Student: The target is the SCP2 domain-containing protein from Hortaea werneckii: MSLKEDAWPSSAGFDLIADALKDDAQKQDAIKKGGNIFAFTLKNDQGKEESWHIDLKETGTVGKGLAPQGKKPGVTLVLSDVEFAKLISGKANAQNMFMQGKLKIKGNMMAATKLGPILEKAQSKAKL

The starting nanobody, numbered sequentially, is: EVQLVESGGGLVQAGGSLRLSCVASGIISSRNVLAWYRQPPGNERDWVATISPRDTDYADSVKGRFTVSRDNAKNTLYLQMNSLEPEDTATYYCWDFQLDIWGQGTLVTVSS

The two are predicted to dock like this:
Amino acid sequence: MSLKEDAWPSSAGFDLIADALKDDAQKQDAIKKGGNIFAFTLKNDQGKEESWHIDLKETGTVGKGLAPQGKKPGVTLVLSDVEFAKLISGKANAQNMFMQGKLKIKGNMMAATKLGPILEKAQSKAKL
Amino acid sequence: EVQLVESGGGLVQAGGSLRLSCVASGIISSRNVLAWYRQPPGNERDWVATISPRDTDYADSVKGRFTVSRDNAKNTLYLQMNSLEPEDTATYYCWDFQLDIWGQGTLVTVSS
């Protein structure tokens, strides 16, 4: 089941992350290092918002919405579709994006600073 | 070069109050984001509160009881903790988001 929404081109990244997390060793490593439920609210070029989550606290799963059923995110990142692409590819980091006003972070901000390297590593391994 | 030093921890009875301070050894920009975390005995470090230039945010478990504030002229972050409960027992750490530095922590013990 594809998580991509055409109106948010960078959301294809969620499918890539989901595929990388099918590897049990990568899933368990990501849960250990992430330790949180990460929500992403992406704003597209029409000003519309949509949300996805990565559960790196328990399940190692990726889905639509702010969190898996019955759970809450520990940290929510709000950014544009274009900026999300930069974050997951390693071209930008959360600290710089926040200071430039390109990223809003609610909740456990320290967890957000760890997310980029985790996602970049998962994507790199998936392309092996 | 910049160091964060927490203080104000101690032993307090349930229902009581404490005010924690975190002083920076150097100038920290008023635009830096500062946060409080806590680590209960034998547990992981949990987020407590964040203060950014125009906003504050709190973990659900402390909303309404804890207040984060800062005094930029004194380079100091505060955490006012009211209606303390035994589950608030932890070592409390301050953290600077931009510098990615932590203080040494201050122990808060809440007795029943």

Tutor: All structures and effects on binding here are computed, not measured.

Student: What comes of V to I at position 33 and F to Y at position 97?

Tutor: Predicted affinity is far lower. I33 in CDR1 keeps valine's contacts with target F98 and M109. In CDR3, F97 meets target Q95, F98, M109 and T113, but tyrosine retains only M109, so its hydroxyl may suit this largely nonpolar patch poorly.

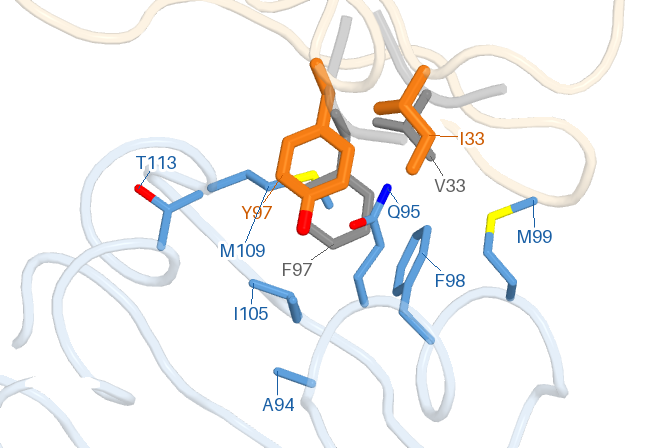
F to Y at position 97 and V to I at position 33 near target F98 and M109, with old side chains gray, new ones orange and target residues blue. The close-ups each come from a single predicted structure, whose polar contacts are dashed; some don't hold up in repeat predictions, and the text doesn't count them.

Student: How about V to Y at position 33, F to L at 97, Q to N at 98 and D to A at 100?

Tutor: This variant ranks far lower, with no reliable placement. Three mutated residues had contacted the target's F98 region, so the blame cannot be assigned.

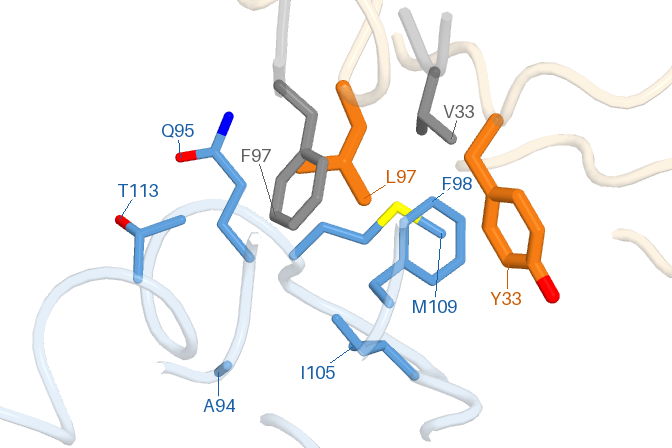
F to L at position 97 and V to Y at position 33, by target F98 and M109.

Student: And D to K at position 57 with F to T at 97?

Tutor: The predicted effect is strongly negative, and the binding mode is uncertain. Lysine replaces a CDR2 hydrogen-bond acceptor for target G107's backbone, while threonine offers much less nonpolar surface than phenylalanine.

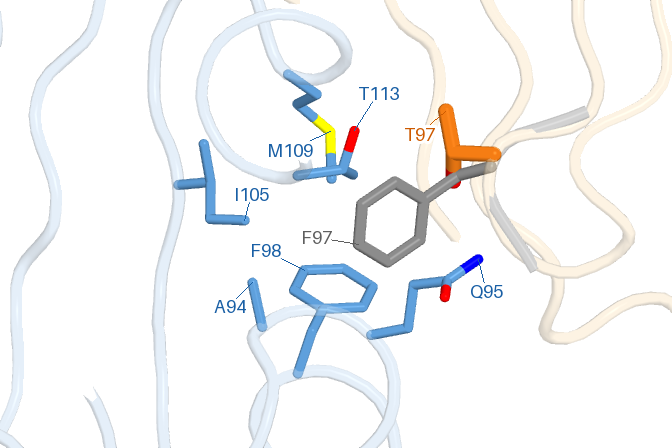
F to T at position 97, overlaid on the earlier pose near target F98 and M109.

Student: What about R to D at position 54 and F to M at 97?

Tutor: The pair ranks higher and becomes the template. Flexible, hydrophobic M97 packs against the same four target residues, though without the backbone hydrogen bond to Q95. Position 54 makes no lasting contact either way, but binder D100 gains a salt bridge to target K114.

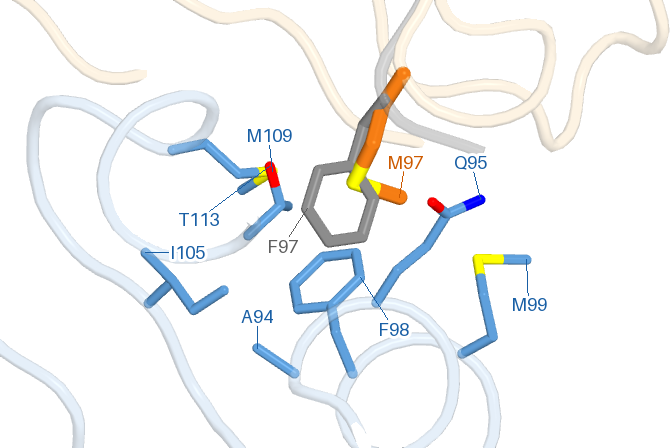
F to M at position 97, among target Q95, F98, M109 and T113.

Student: What happens with T to H at position 50 and W to K at 95?

Tutor: They are predicted to diminish binding sharply, leaving no dependable pose. T50 only grazed the target, but W95 lay against its M109 and M110, greasy surroundings that probably disfavor a charge.

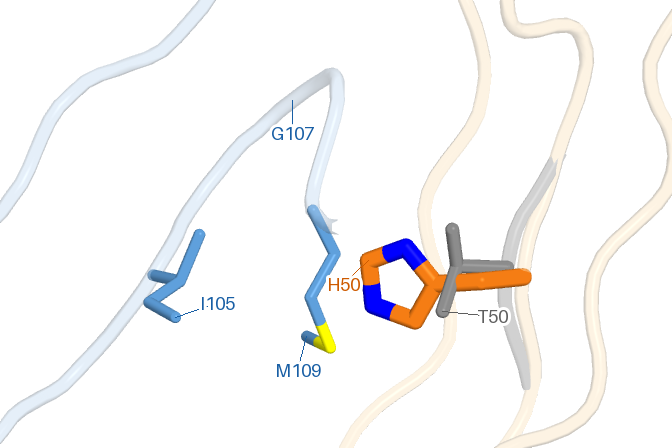
T to H at position 50, overlaid on the earlier pose beside target G107 and M109.

Student: And S to F at position 29, V to G at 33, M to F at 97 and Q to N at 98?

Tutor: Predicted affinity is higher, making this the template. F97 adds target A94 and I105 to methionine's contacts, binder N98 still meets target M99, and position 29 stays free. G33 gives up packing but perhaps allows a closer approach: binder T50 now hydrogen-bonds to target G107's backbone, S52 reaches target F98, and W95 reaches T113. The D100 salt bridge disappears.

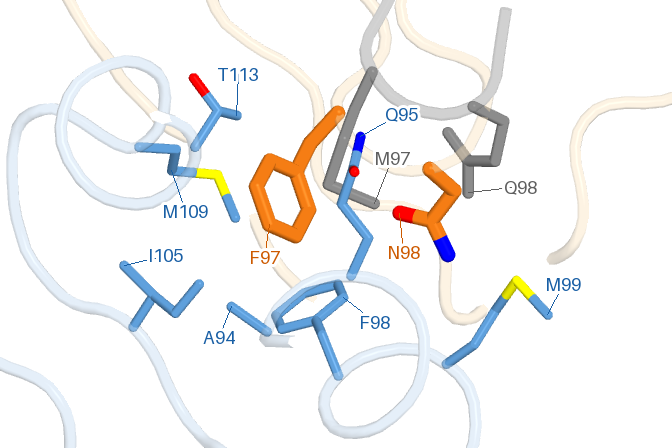
M to F at position 97 and Q to N at position 98, near target A94, M99 and I105.

Student: How do R to L at position 31, T to V at 50, D to W at 55 and N to M at 98 fare?

Tutor: They rank much lower, although W55 spreads over target K104 through K106 and M98 adds target Q95. L31 remains marginal. Valine lacks threonine's hydroxyl and loses the bond to target G107, a possible cause.

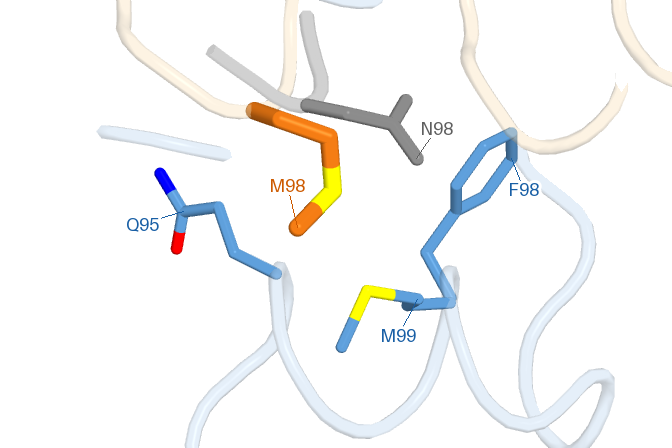
N to M at position 98, beside target Q95 and M99.

Student: What of R to K at position 31, G to V at 33, N to Q at 98 and D to N at 100?

Tutor: The set is predicted to be strongly deleterious. V33 regains its packing and Q98 bonds to target Q95, while K31 and N100 make no stable contact. The recent gains at binder T50, S52 and W95 vanish, suggesting valine holds the surfaces apart.

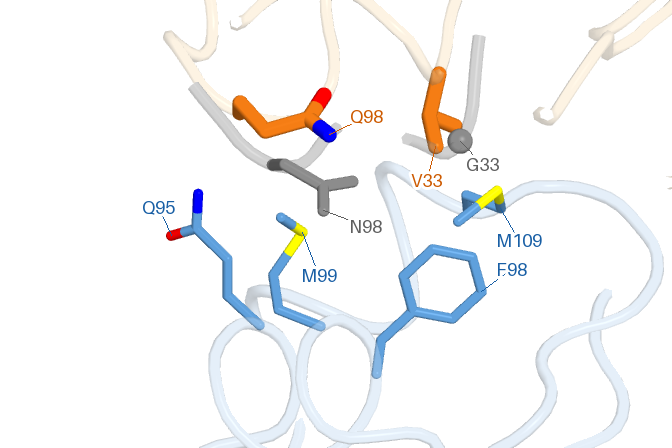
N to Q at position 98 and G to V at position 33, near target Q95, F98 and M109.

Student: And R to M at position 31, T to S at 50, D to W at 57 and D to S at 100?

Tutor: The predicted effect is neutral, so the template stays. S50 keeps a hydroxyl and the bond to target G107. W57 loses its own bond there but covers target K106, and S100 bonds to target Q95, perhaps compensating. M31 remains peripheral.

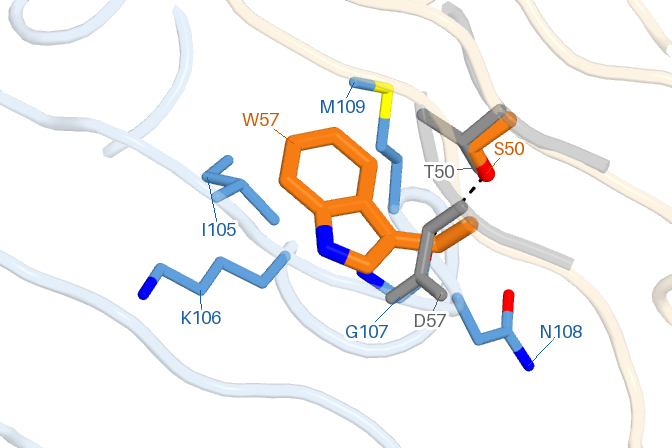
D to W at position 57 and T to S at position 50, along target K106 through M109.

Student: What about P to Y at position 53 and D to K at 55?

Tutor: Predicted affinity is much lower. Proline rested on target F98, which tyrosine only brushes. K55 loses a faint contact with target K106, possibly through repulsion between like charges.

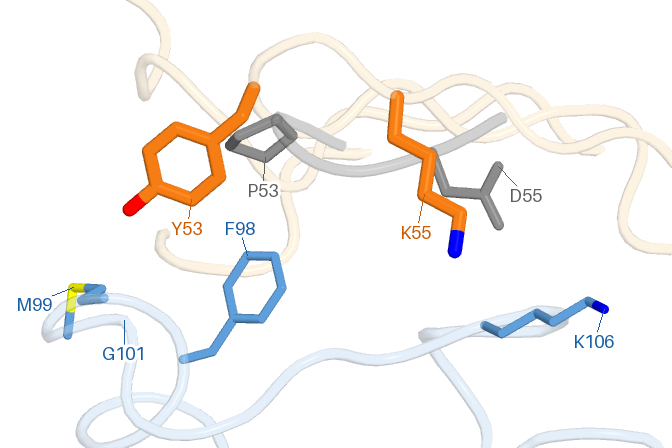
P to Y at position 53 and D to K at position 55, near target F98 and K106.

Student: And T to D at position 50 with N to D at 98?

Tutor: That ranks lower. D50's backbone partner is target M109 instead of G107, and D98 touches target F98 as well as M99. Both put charge against hydrophobic residues, where shedding water is probably costly.

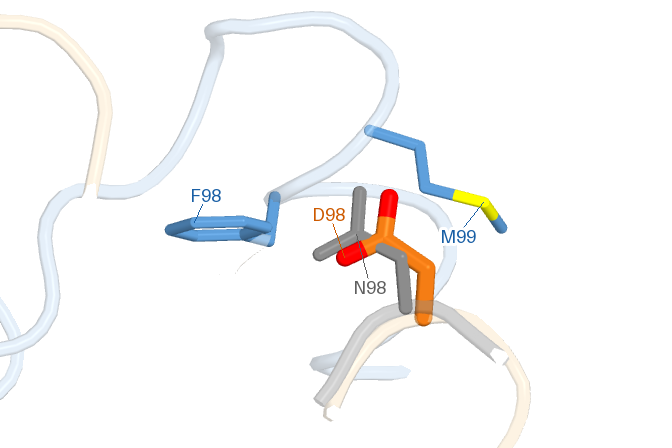
N to D at position 98, against target F98 and M99.

Student: How about D to K at position 57 and W to F at 95?

Tutor: The predicted effect is heavily negative, with no trustworthy pose. A smaller ring may cover target M109, M110 and T113 less well, but lysine replacing the acceptor for target G107 could equally be responsible.

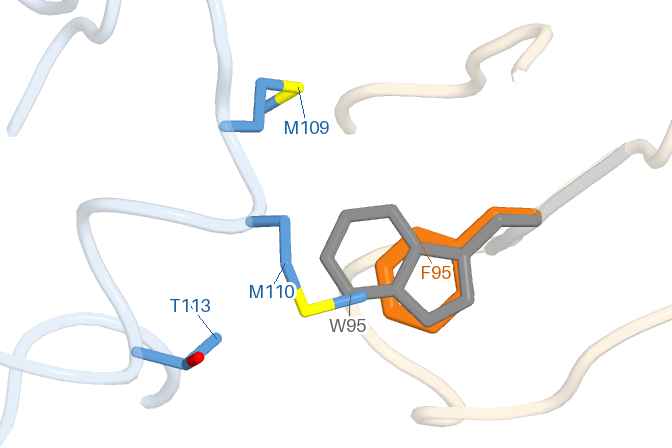
W to F at position 95, overlaid on the earlier pose by target M109, M110 and T113.

Student: What follows from L to E at position 34, W to D at 95, F to A at 97 and N to Q at 98?

Tutor: This ranks far lower and finds no convincing placement. Both aromatic rings on target M109 are gone, and glutamate at 34, which normally points into the nanobody's core, may also disturb folding.

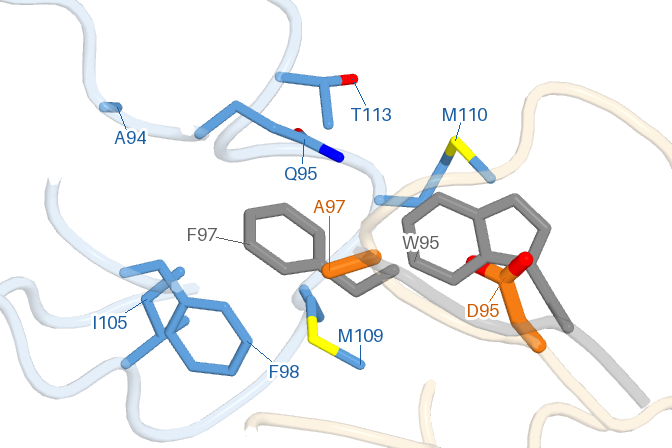
F to A at position 97 and W to D at position 95, near target F98, M109 and M110.

Student: And S to N at position 52 with D to E at 55?

Tutor: These are predicted to boost binding, and they enter the template. N52 keeps target F98, adds K104 and hydrogen-bonds to I105's backbone. E55, one carbon longer than aspartate, forms a salt bridge with target K104. Binder D57 also gains target K106, and F97 gains A112.

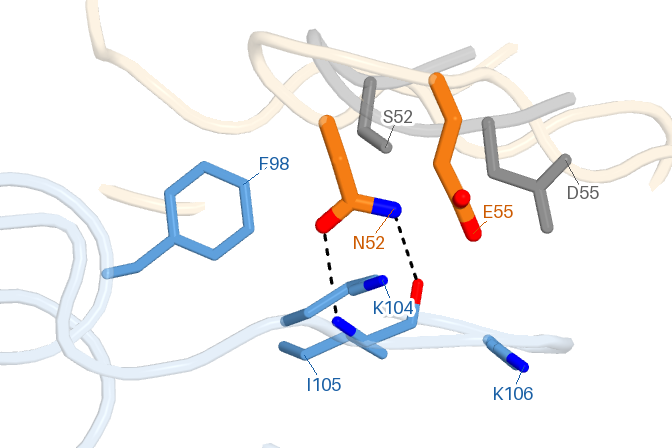
S to N at position 52 and D to E at position 55, beside target K104 and I105.

Student: What about F to I at position 29, N to S at 32, G to R at 33 and N to M at 52?

Tutor: Predicted affinity is far lower. I29 and S32 stay off the target, R33 meets its F98 and M99, and M52 loses the I105 bond. CDR3 gains backbone bonds to target Q95, but binder P53 and E55 lose packing and W47 loses its bond to target G107, suggesting a shifted fit.

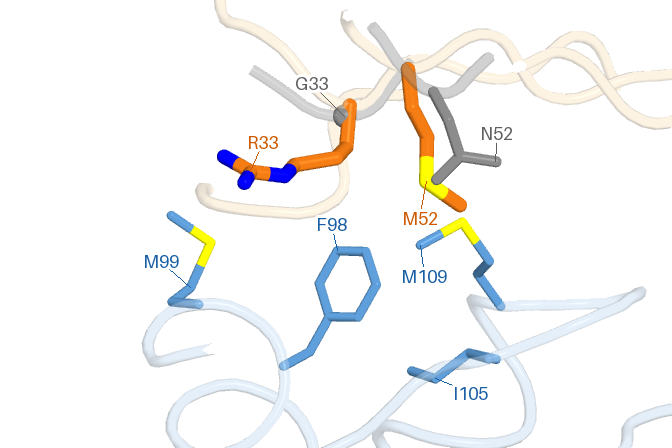
N to M at position 52 and G to R at position 33 near target F98, with the old binder overlaid on the new pose.

Student: And R to P at position 31, G to I at 33, P to I at 53 and F to I at 97?

Tutor: The combination is predicted to be severely deleterious, with no settled pose. It removes F97's broadly contacting ring, adds bulk at 33, and may reshape two loops through the proline changes.

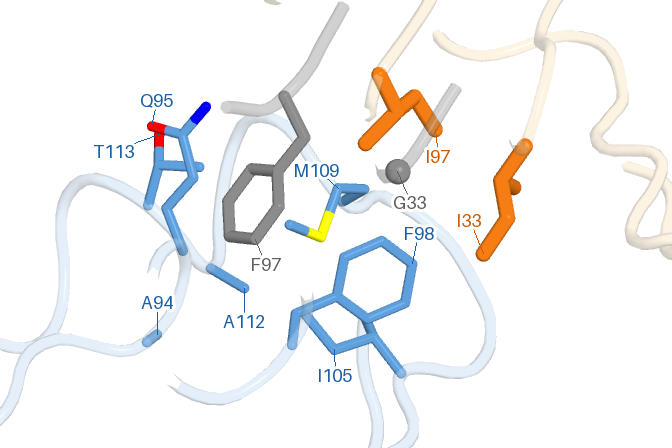
F to I at position 97 and G to I at position 33, around target F98 and M109.

Student: How does F to W at position 29 with R to I at 31 do?

Tutor: It ranks lower. R31 lay against target M99, which the shorter isoleucine merely grazes. Neither ring at 29 holds a contact, so any effect there is unexplained.

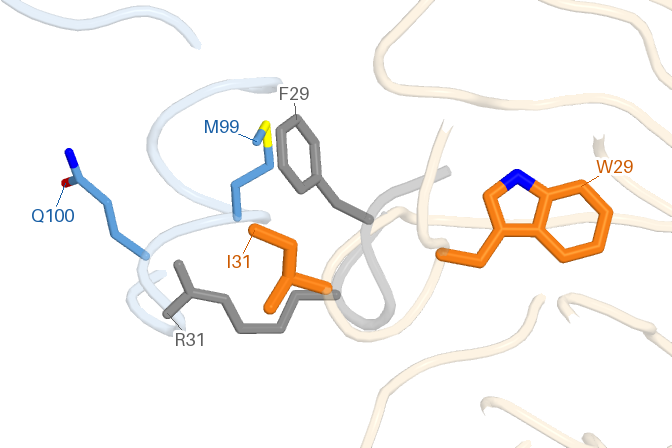
R to I at position 31 and F to W at position 29, near target M99.

Student: And G to L at position 33 with N to S at 52?

Tutor: They are predicted to diminish binding greatly. L33 contacts target F98, I105 and M109, but S52 loses asparagine's contacts, and binder P53, E55 and D57 lose packing too. Leucine may wedge CDR2 away.

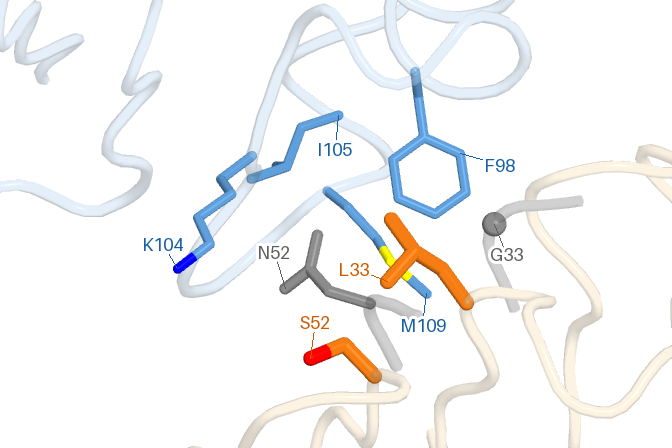
G to L at position 33 and N to S at position 52, near target F98 and I105.

Student: Which design comes out best, and what does this target want?

Tutor: The template carrying N52 and E55 ranks far above the start, with a confidently predicted interface: EVQLVESGGGLVQAGGSLRLSCVASGIIFSRNGLAWYRQPPGNERDWVATINPDETDYADSVKGRFTVSRDNAKNTLYLQMNSLEPEDTATYYCWDFNLDIWGQGTLVTVSS

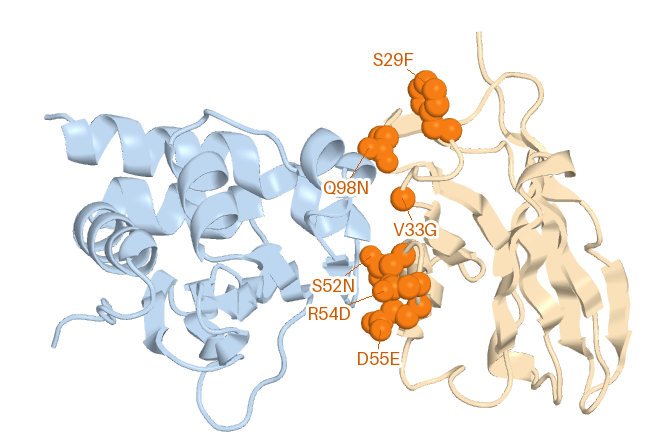
The final complex, with the target pale blue, the binder pale orange and side chains differing from the start as orange spheres.

Tutor: Mutations came in groups, so individual roles are inferred. The predictions favor large hydrophobic residues over the target's F98, M109 and M110: tryptophan at binder position 95 and phenylalanine at 97, where methionine also serves. Glycine at 33 appears to leave room for close packing, with binder P53 on target F98, and R31 and N98 on target M99.

Along target K104 through N108, they favor polar partners: a small hydroxyl at 50, asparagine at 52, glutamate at 55 and aspartate at 57, where tryptophan seems tolerated. The framework contributes through Y37 and W47 at target N108, W102 on target M110 and D60 paired with target K72, though none was varied.

They disfavor bulk at 33, charge at 50 or 95, small residues at 97, and lysine at 55 or 57, near the target's own lysines.